Designing a nanobody against endoribonuclease YbeY

An aspartate sits on a strand of endoribonuclease YbeY, a negative charge beside a loop rich in leucine and proline. What should a nanobody offer such a surface? Every structure and binding outcome here is a computational prediction, and none comes from an assay.

The target sequence: MTRGPIFLNVGISYGLPRTKLPAAVSFRKWVAATLQGRIRKADLAIRIVDEKEGRALNYHYRNKDYATNVLSFPAQLPEPLPKALKIPLLGDIVMCAPVIAREAAEQGKSLSAHYAHLTVHGTLHLLGWNHEDHQEADAMEQLEREILANLGISDPYLEEY

The starting nanobody: QVQLQESGGGLVQAGDSLRLSCTTSGSNFRSFYFGWFRQAPGEEREFGASISIVGTTYYADSVKGRFTISRDNAKNTVYLQMNSLKAEDTAVYYCAAVDMALARRGPAPAYWGQGTQVTVSS

The predicted pose of the binder on its target:
């Protein structure tokens, strides 16, 4: 039996013009699908960035001097933890629009499907999922496939021909 | 070693505004997740506001709409703008930080300032 609705607050910040970017409602839908059956209340933020900002963030956070498609920043509040927070704060997801667009074109994916996959991927990282070894990667990818299938989105890891 | 230094506290009247500053020593400011906490005498330290590495802010209900946290990466400074102050805002205010680059590799310690006193008289 499906439980009641997820109480979800997703703030979307666009660091570049929105004309070719998914609407905020799409990001909320993809996050909600990822949280279904796992967390009933969540607060998180998604920021869509250009290549310059994406490169700077990846440099400061991971010491890598290039823009990557998605970065996840789990919330790290100092002790004592804020009991006044009524909704669990998961953290931030940063998505680099030019990188995502290039990847979608190179992989023959619709832009919307690629954004959905990366949003699911980034949200799972905020929940503590990891892909540092082969077993972890396989488990995370299988979960991503299941979530995306429920959204009506094709398997992002399918290899053809 | 990271050191945090708060300033800007003082004695004000209810309804007044104050701006607190927290400066850091060191080169890691851009990778820090910052928070402002406060502690009234005899009470537990409580969360006030936070600002993430990408500028996302979060506030305790007791200060939402009255307080604004911000950061200036060029000055290695975090601010807390406190408006419409009330007597219950009287506390020592602490700046705290977590280095998010270290937090990727495992548990990271919090750095704390020494605190700055804010006293709001009616």
């Amino acid at each position: 039996m499906t439980r009641g609705p997820i109480f979800l607050n997703v703030g979307i910040s666009y660091g570049l013009p929105r004309t070719k970017l998914p609407a905020a409602v799409s990001f909320r839908k993809w996050v909600a699908a990822t949280l279904q059956g796992r967390i009933r209340k969540a607060d998180l933020a998604i920021r869509i960035v250009d290549e310059k900002e994406g490169r700077a963030l990846n440099y400061h956070y991971r010491n890598k001097d290039y823009a990557t498609n998605v970065l996840s920043f789990p919330a790290q509040l100092p002790e004592p933890l804020p009991k006044a927070l009524k909704i669990p704060l998961l953290g931030d997801i940063v998505m680099c629009a030019p990188v995502i667009a290039r990847e979608a074109a190179e992989q023959g994916k619709s832009l919307s499907a690629h954004y959905a996959h990366l949003t699911v991927h980034g949200t799972l990282h905020l929940l503590g999922w990891n892909h540092e070894d082969h077993q972890e990667a396989d488990a995370m990818e299988q979960l991503e496939r299941e979530i995306l299938a429920n959204l009506g989105i094709s398997d992002p890891y399918l290899e053809e021909y | 070693q990271v050191q945090l230094q708060e300033s800007g506290g003082g004695l004000v009247q209810a309804g007044d505004s104050l701006r607190l500053s927290c400066t850091t020593s060191g080169s890691n400011f851009r990778s820090f997740y910052f928070g402002w906490f406060r502690q009234a005498p005899g009470e537990e330290r409580e969360f006030g506001a936070s600002i993430s590495i990408v500028g996302t802010t979060y506030y305790a209900d007791s200060v939402k709409g009255r307080f604004t946290i911000s950061r200036d990466n060029a000055k290695n400074t975090v601010y807390l703008q406190m408006n419409s102050l009330k007597a219950e805002d009287t506390a020592v205010y602490y700046c705290a930080a977590v280095d998010m680059a270290l937090a990727r590799r495992g548990p990271a310690p919090a750095y704390w300032g020494q605190g700055t006193q804010v006293t709001v008289s009616s």

Numbering is sequential along each chain, without an antibody scheme. The aspartate is target D92, and it faces the binder's CDR2. Each variant is compared with the parent sequence, the best design so far.

How does the Y58N variant stack up against the parent sequence on predicted binding? Behind it. In CDR2, Y58 lies against target D43 and L85. Asparagine hydrogen-bonds to D43 but loses L85, and the binder shifts its pose. A short amide probably cannot replace the ring's broad surface.

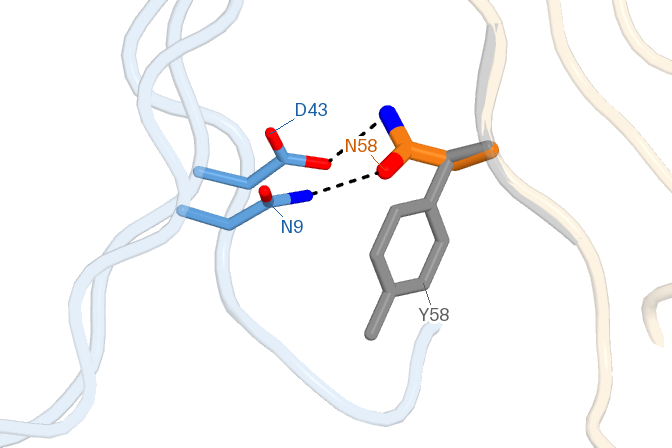
Y58N near target N9 and D43, with the old binder laid onto the new pose, the old side chain gray, the new one orange and target residues blue. Dashes in these pictures mark polar contacts in a single prediction; only those that persist from model to model count as bonds in the text.

Is S52N worth making? Probably not; binding is predicted to fall. S52 in CDR2 hydrogen-bonds to target D92. Asparagine could do so in principle, but the variant has no reliable pose, so contacts cannot explain the loss.

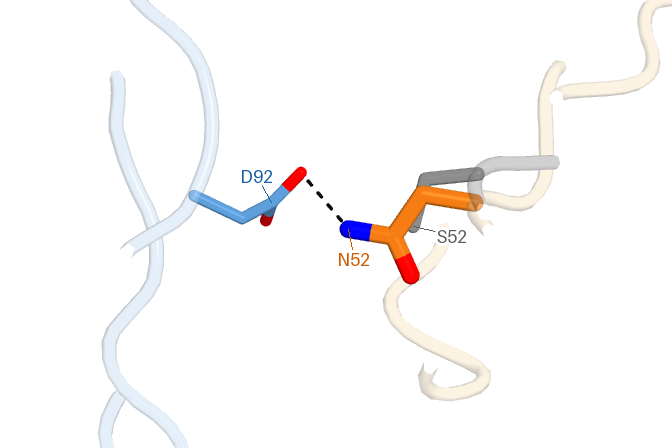
S52N beside target D92.

What is the binding outcome of S52D? A large predicted reduction. Again the pose is uncertain, but replacing a hydrogen-bond donor with a carboxylate plausibly repels target D92.

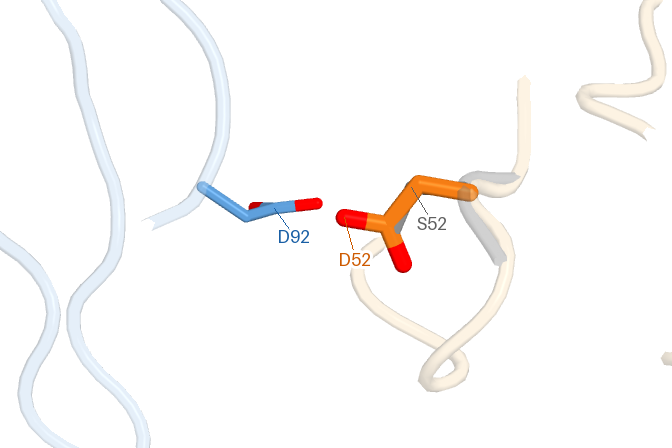
S52D beside target D92, with the variant laid onto the earlier design's pose.

Does the Y33Q variant bind less or more avidly? More avidly, by prediction. In CDR1, Y33 rests on target L77, whereas glutamine only grazes A75, Q76 and L77. These lighter contacts do not explain the gain, though the ring may have crowded the loop. Y33Q is carried forward.

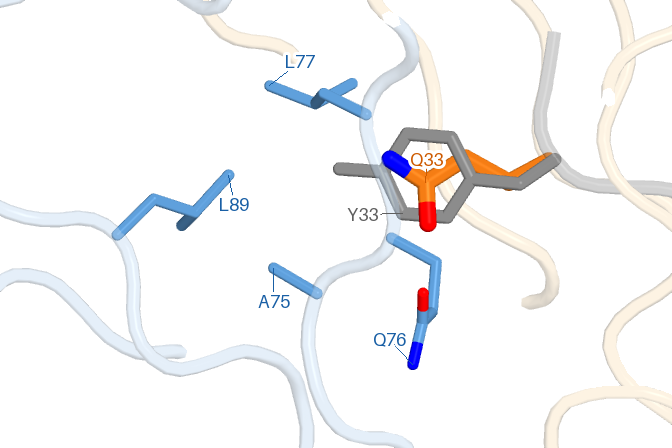
Y33Q with target A75, Q76, L77 and L89.

Is the S52Y+Y58R variant predicted to bind more strongly? Yes, it appears so. Binder Y52 trades the serine's bond to target D92 for nonpolar contact with A75, L77 and L89. Binder R58 keeps contact with target L89, forms a salt bridge with D43 and hydrogen-bonds to the I87 backbone. Nearby, binder Q33 now bonds to the backbone of target P74 and Q76, and the binder's I53 backbone bonds to D92. Both substitutions look complementary, but neither can take the credit alone. Both join the parent sequence.

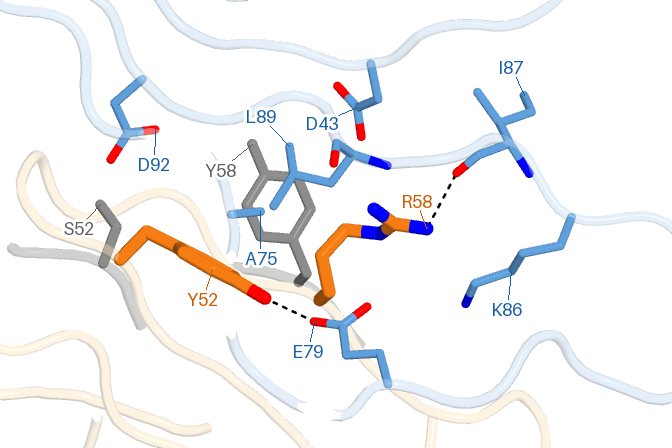
S52Y+Y58R with target D43, A75, I87, L89 and D92.

Might the Y52N variant be expected to bind more poorly? Yes, far more poorly. Asparagine hydrogen-bonds to target D92 but gives up A75, L77 and L89, while the binder's I53 backbone loses its own bond to D92. A polar contact here seems a poor exchange for the ring.

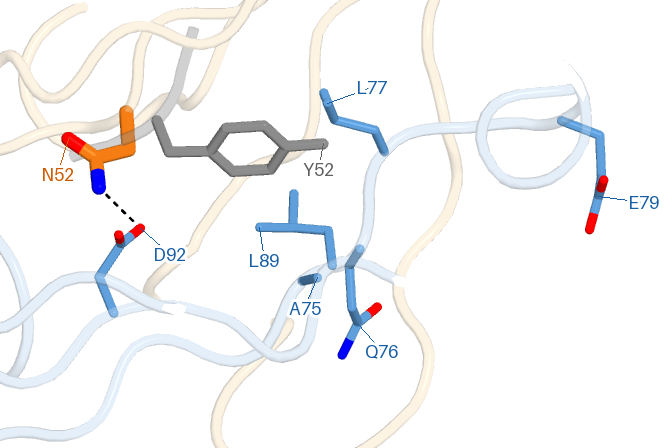
Y52N with target A75, L77, L89 and D92.

Where does I53Y stand against the parent sequence? Far behind in predicted binding. In CDR2, I53 meets target F73 while its backbone bonds to D92. Tyrosine loses both and reaches the target's helical L57 and Y61 instead, suggesting that its bulk draws this residue out of place.

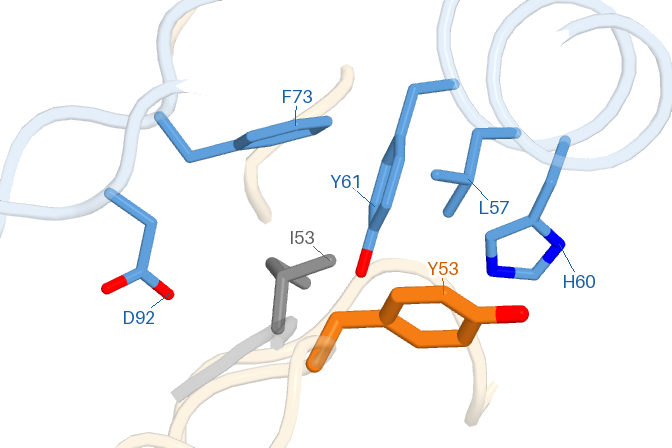
I53Y with target L57, Y61, F73 and D92.

Would F34P be worthwhile? Probably not; a steep fall in binding is predicted. F34 in CDR1 only brushes target L77, and proline makes no lasting contact. Yet binder Q33 loses its bond to target P74, and binder Y52 leaves L77. Proline, rigid and lacking a backbone NH, may distort the support for these residues.

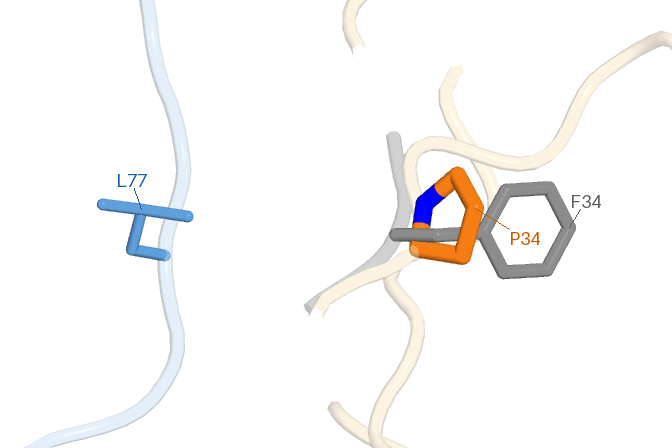
F34P near target L77.

What does G35L do to binding? It brings a large predicted reduction. G35 in CDR1 scarcely reaches target L77. Leucine contacts target P78, but the pose moves and binder Q33 loses its bonds to the target backbone. Glycine probably leaves room that the target loop needs.

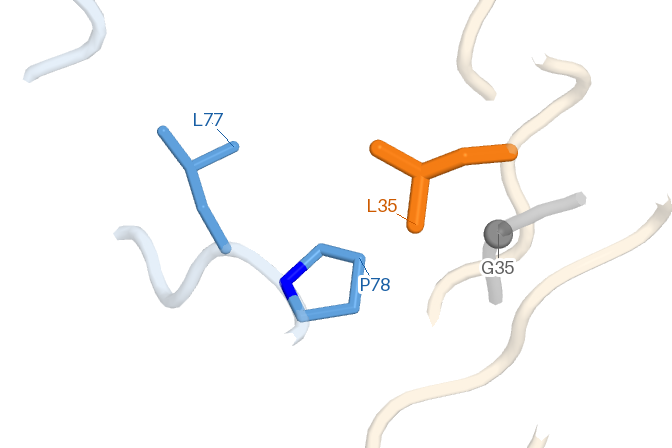
G35L with target L77 and P78.

Would you expect Y52W to bind less or more avidly? Much less avidly, in the model. Tryptophan keeps target A75 and L89 but exchanges L77 for contact with D92. The hydrogen bonds from binder Q33 and I53 disappear, so the larger ring seems to unsettle its neighbours.

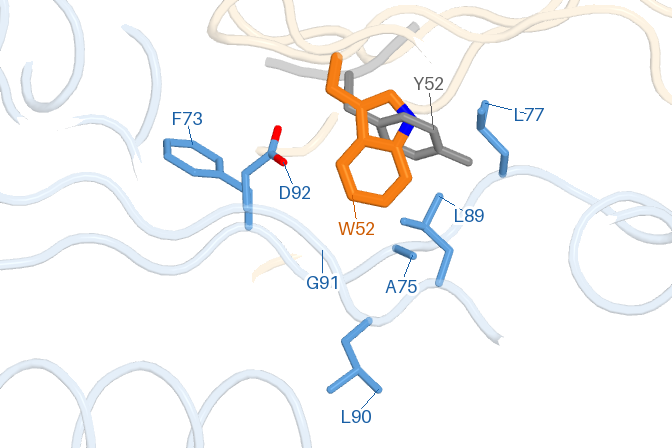
Y52W with target A75, L77, L89 and D92.

Is Y52R predicted to strengthen binding? No, it appears to weaken it greatly. Arginine forms a salt bridge with target D92, but the ring's nonpolar contacts go, as do binder I53's bond to D92 and binder M100's contact with target F73. Pairing charges apparently cannot repay those losses.

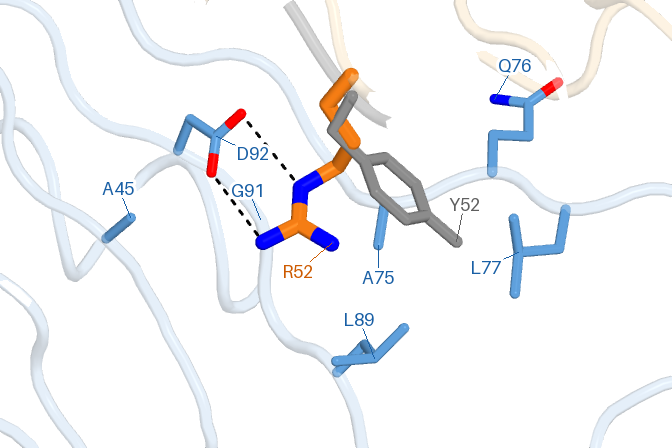
Y52R with target A75, L77, L89 and D92.

Might the A96R variant bind more poorly? Yes, much poorer binding is expected. A96, at the base of CDR3, is only just in contact with target L77. The variant yields no dependable pose to interpret, though a long, charged side chain may simply not fit.

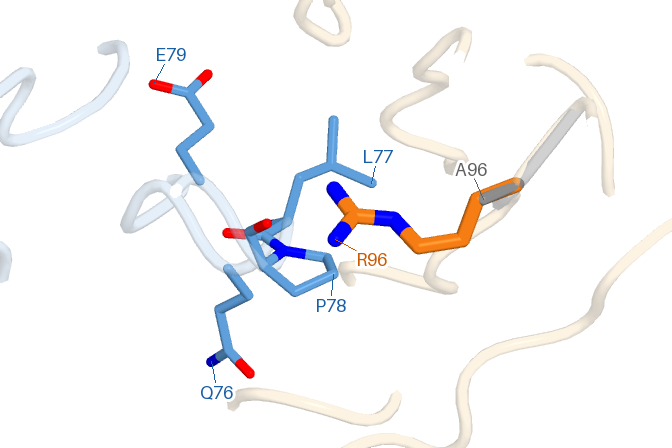
A96R near target Q76, L77, P78 and E79, with the variant laid onto the earlier design's pose.

How does R58E compare with the parent sequence? It falls behind on predicted binding. Glutamate touches target L85 but loses the arginine's contacts with I87 and L89, and the salt bridge to target D43 becomes a meeting of negative charges. Repulsion is a likely contributor.

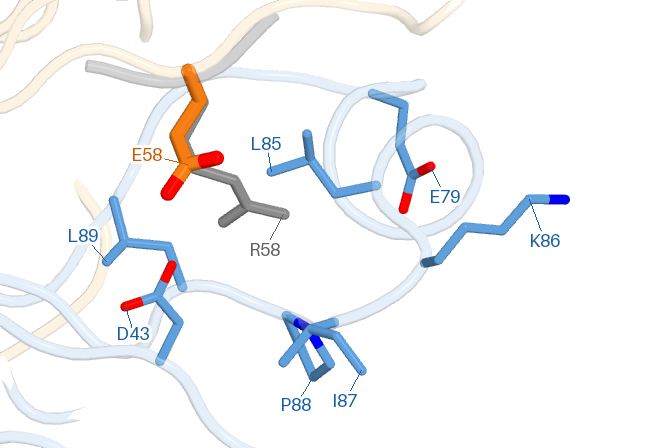
R58E with target D43, L85, I87 and L89.

Is T56S worth making? Probably, yes; a gain in binding is predicted. In the parent sequence, T56 of CDR2 leans on target A45. Serine instead hydrogen-bonds to target D92, as threonine does in the starting design, and binder F37 gains contact with target L81. Shedding the methyl group may let the hydroxyl turn back toward the aspartate. T56S is carried forward.

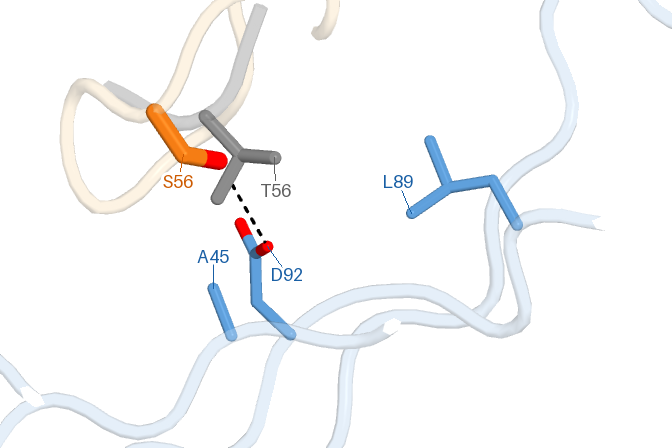
T56S with target A45, L89 and D92.

What is the binding outcome of Q33Y+R104L? A large predicted reduction. Binder Y33 touches target L77 and L89 but lacks glutamine's bonds to the loop backbone. In CDR3, R104 lies along target Y61 and R62, whereas leucine meets P74. The pose also shifts, and the blame cannot be divided between the substitutions, although the result agrees with the earlier preference for Q33.

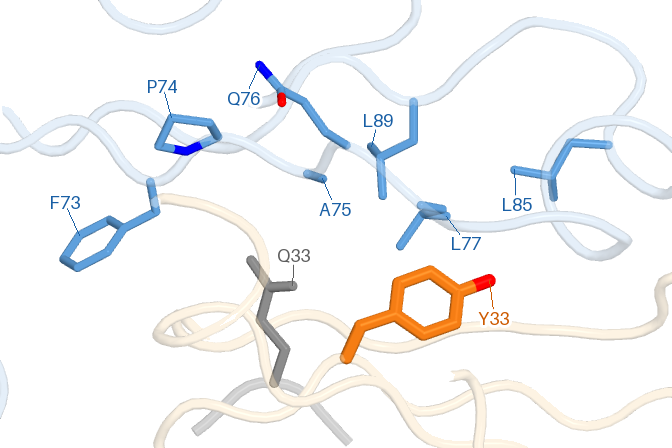
Q33Y with target P74, Q76, L77 and L89.

Does V54N+P107N bind less or more avidly? Far less avidly, by prediction. V54 in CDR2 sits against target R47 and D92, while P107 in CDR3 merely skims target Q76. With no trustworthy pose for the variant, we cannot say which substitution does the harm, or how.

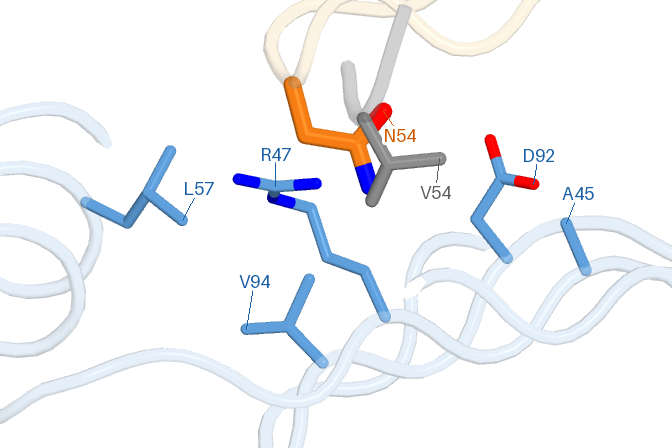
V54N with target A45, R47, L57, D92 and V94.

Is the Y52I variant predicted to bind more strongly? No, much more weakly. Isoleucine keeps target L89 but leaves L77 for G91 and D92, and binder I53 again loses its backbone bond to D92. Every replacement tried for Y52 breaks that bond, suggesting that tyrosine's shape helps seat CDR2.

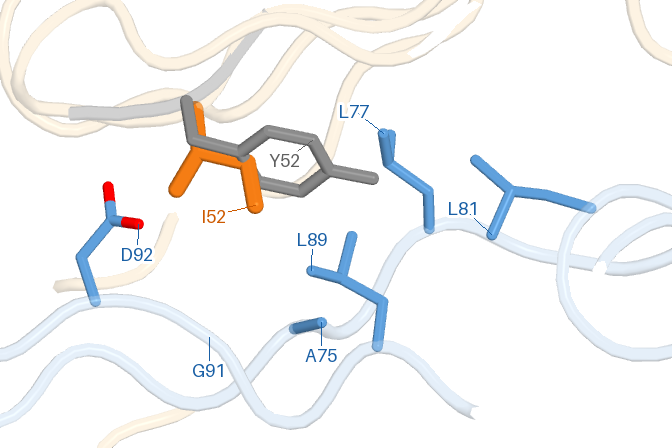
Y52I with target L77, L89, G91 and D92.

The best design overall carries Y33Q+S52Y+T56S+Y58R. It is predicted to bind far better than the starting nanobody, and its interface is modelled with confidence.

Its sequence: QVQLQESGGGLVQAGDSLRLSCTTSGSNFRSFQFGWFRQAPGEEREFGASIYIVGSTRYADSVKGRFTISRDNAKNTVYLQMNSLKAEDTAVYYCAAVDMALARRGPAPAYWGQGTQVTVSS

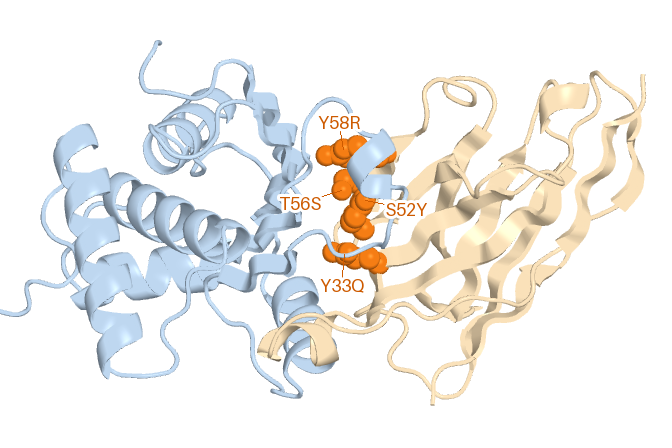
The whole final complex, with the target pale blue, the binder pale orange and the side chains that differ from the start as orange spheres.

So what does YbeY want from a binder? Around target D92, the predictions favor neutral hydrogen-bond donors, supplied by the binder's S56 hydroxyl and I53 backbone, with the isoleucine side chain against target F73. They favor tyrosine at binder position 52, covering target L77 and L89, and arginine at 58, pairing with target D43. At binder position 33 they favor glutamine, whose amide reaches the backbone of target P74 and Q76.

Other modelled contacts complete the interface, though none is tested on its own. Binder framework residues F37, F47 and W112 offer aromatic surfaces to the target stretch from P78 to A84, while M100 and R104 of CDR3 lie against target Y61.

The predictions disfavor acidic side chains facing target D92 or D43, extra bulk at binder positions 35, 53 and 96, and proline at 34. They also disfavor giving up the fit of binder Y52, even for a new hydrogen bond or salt bridge.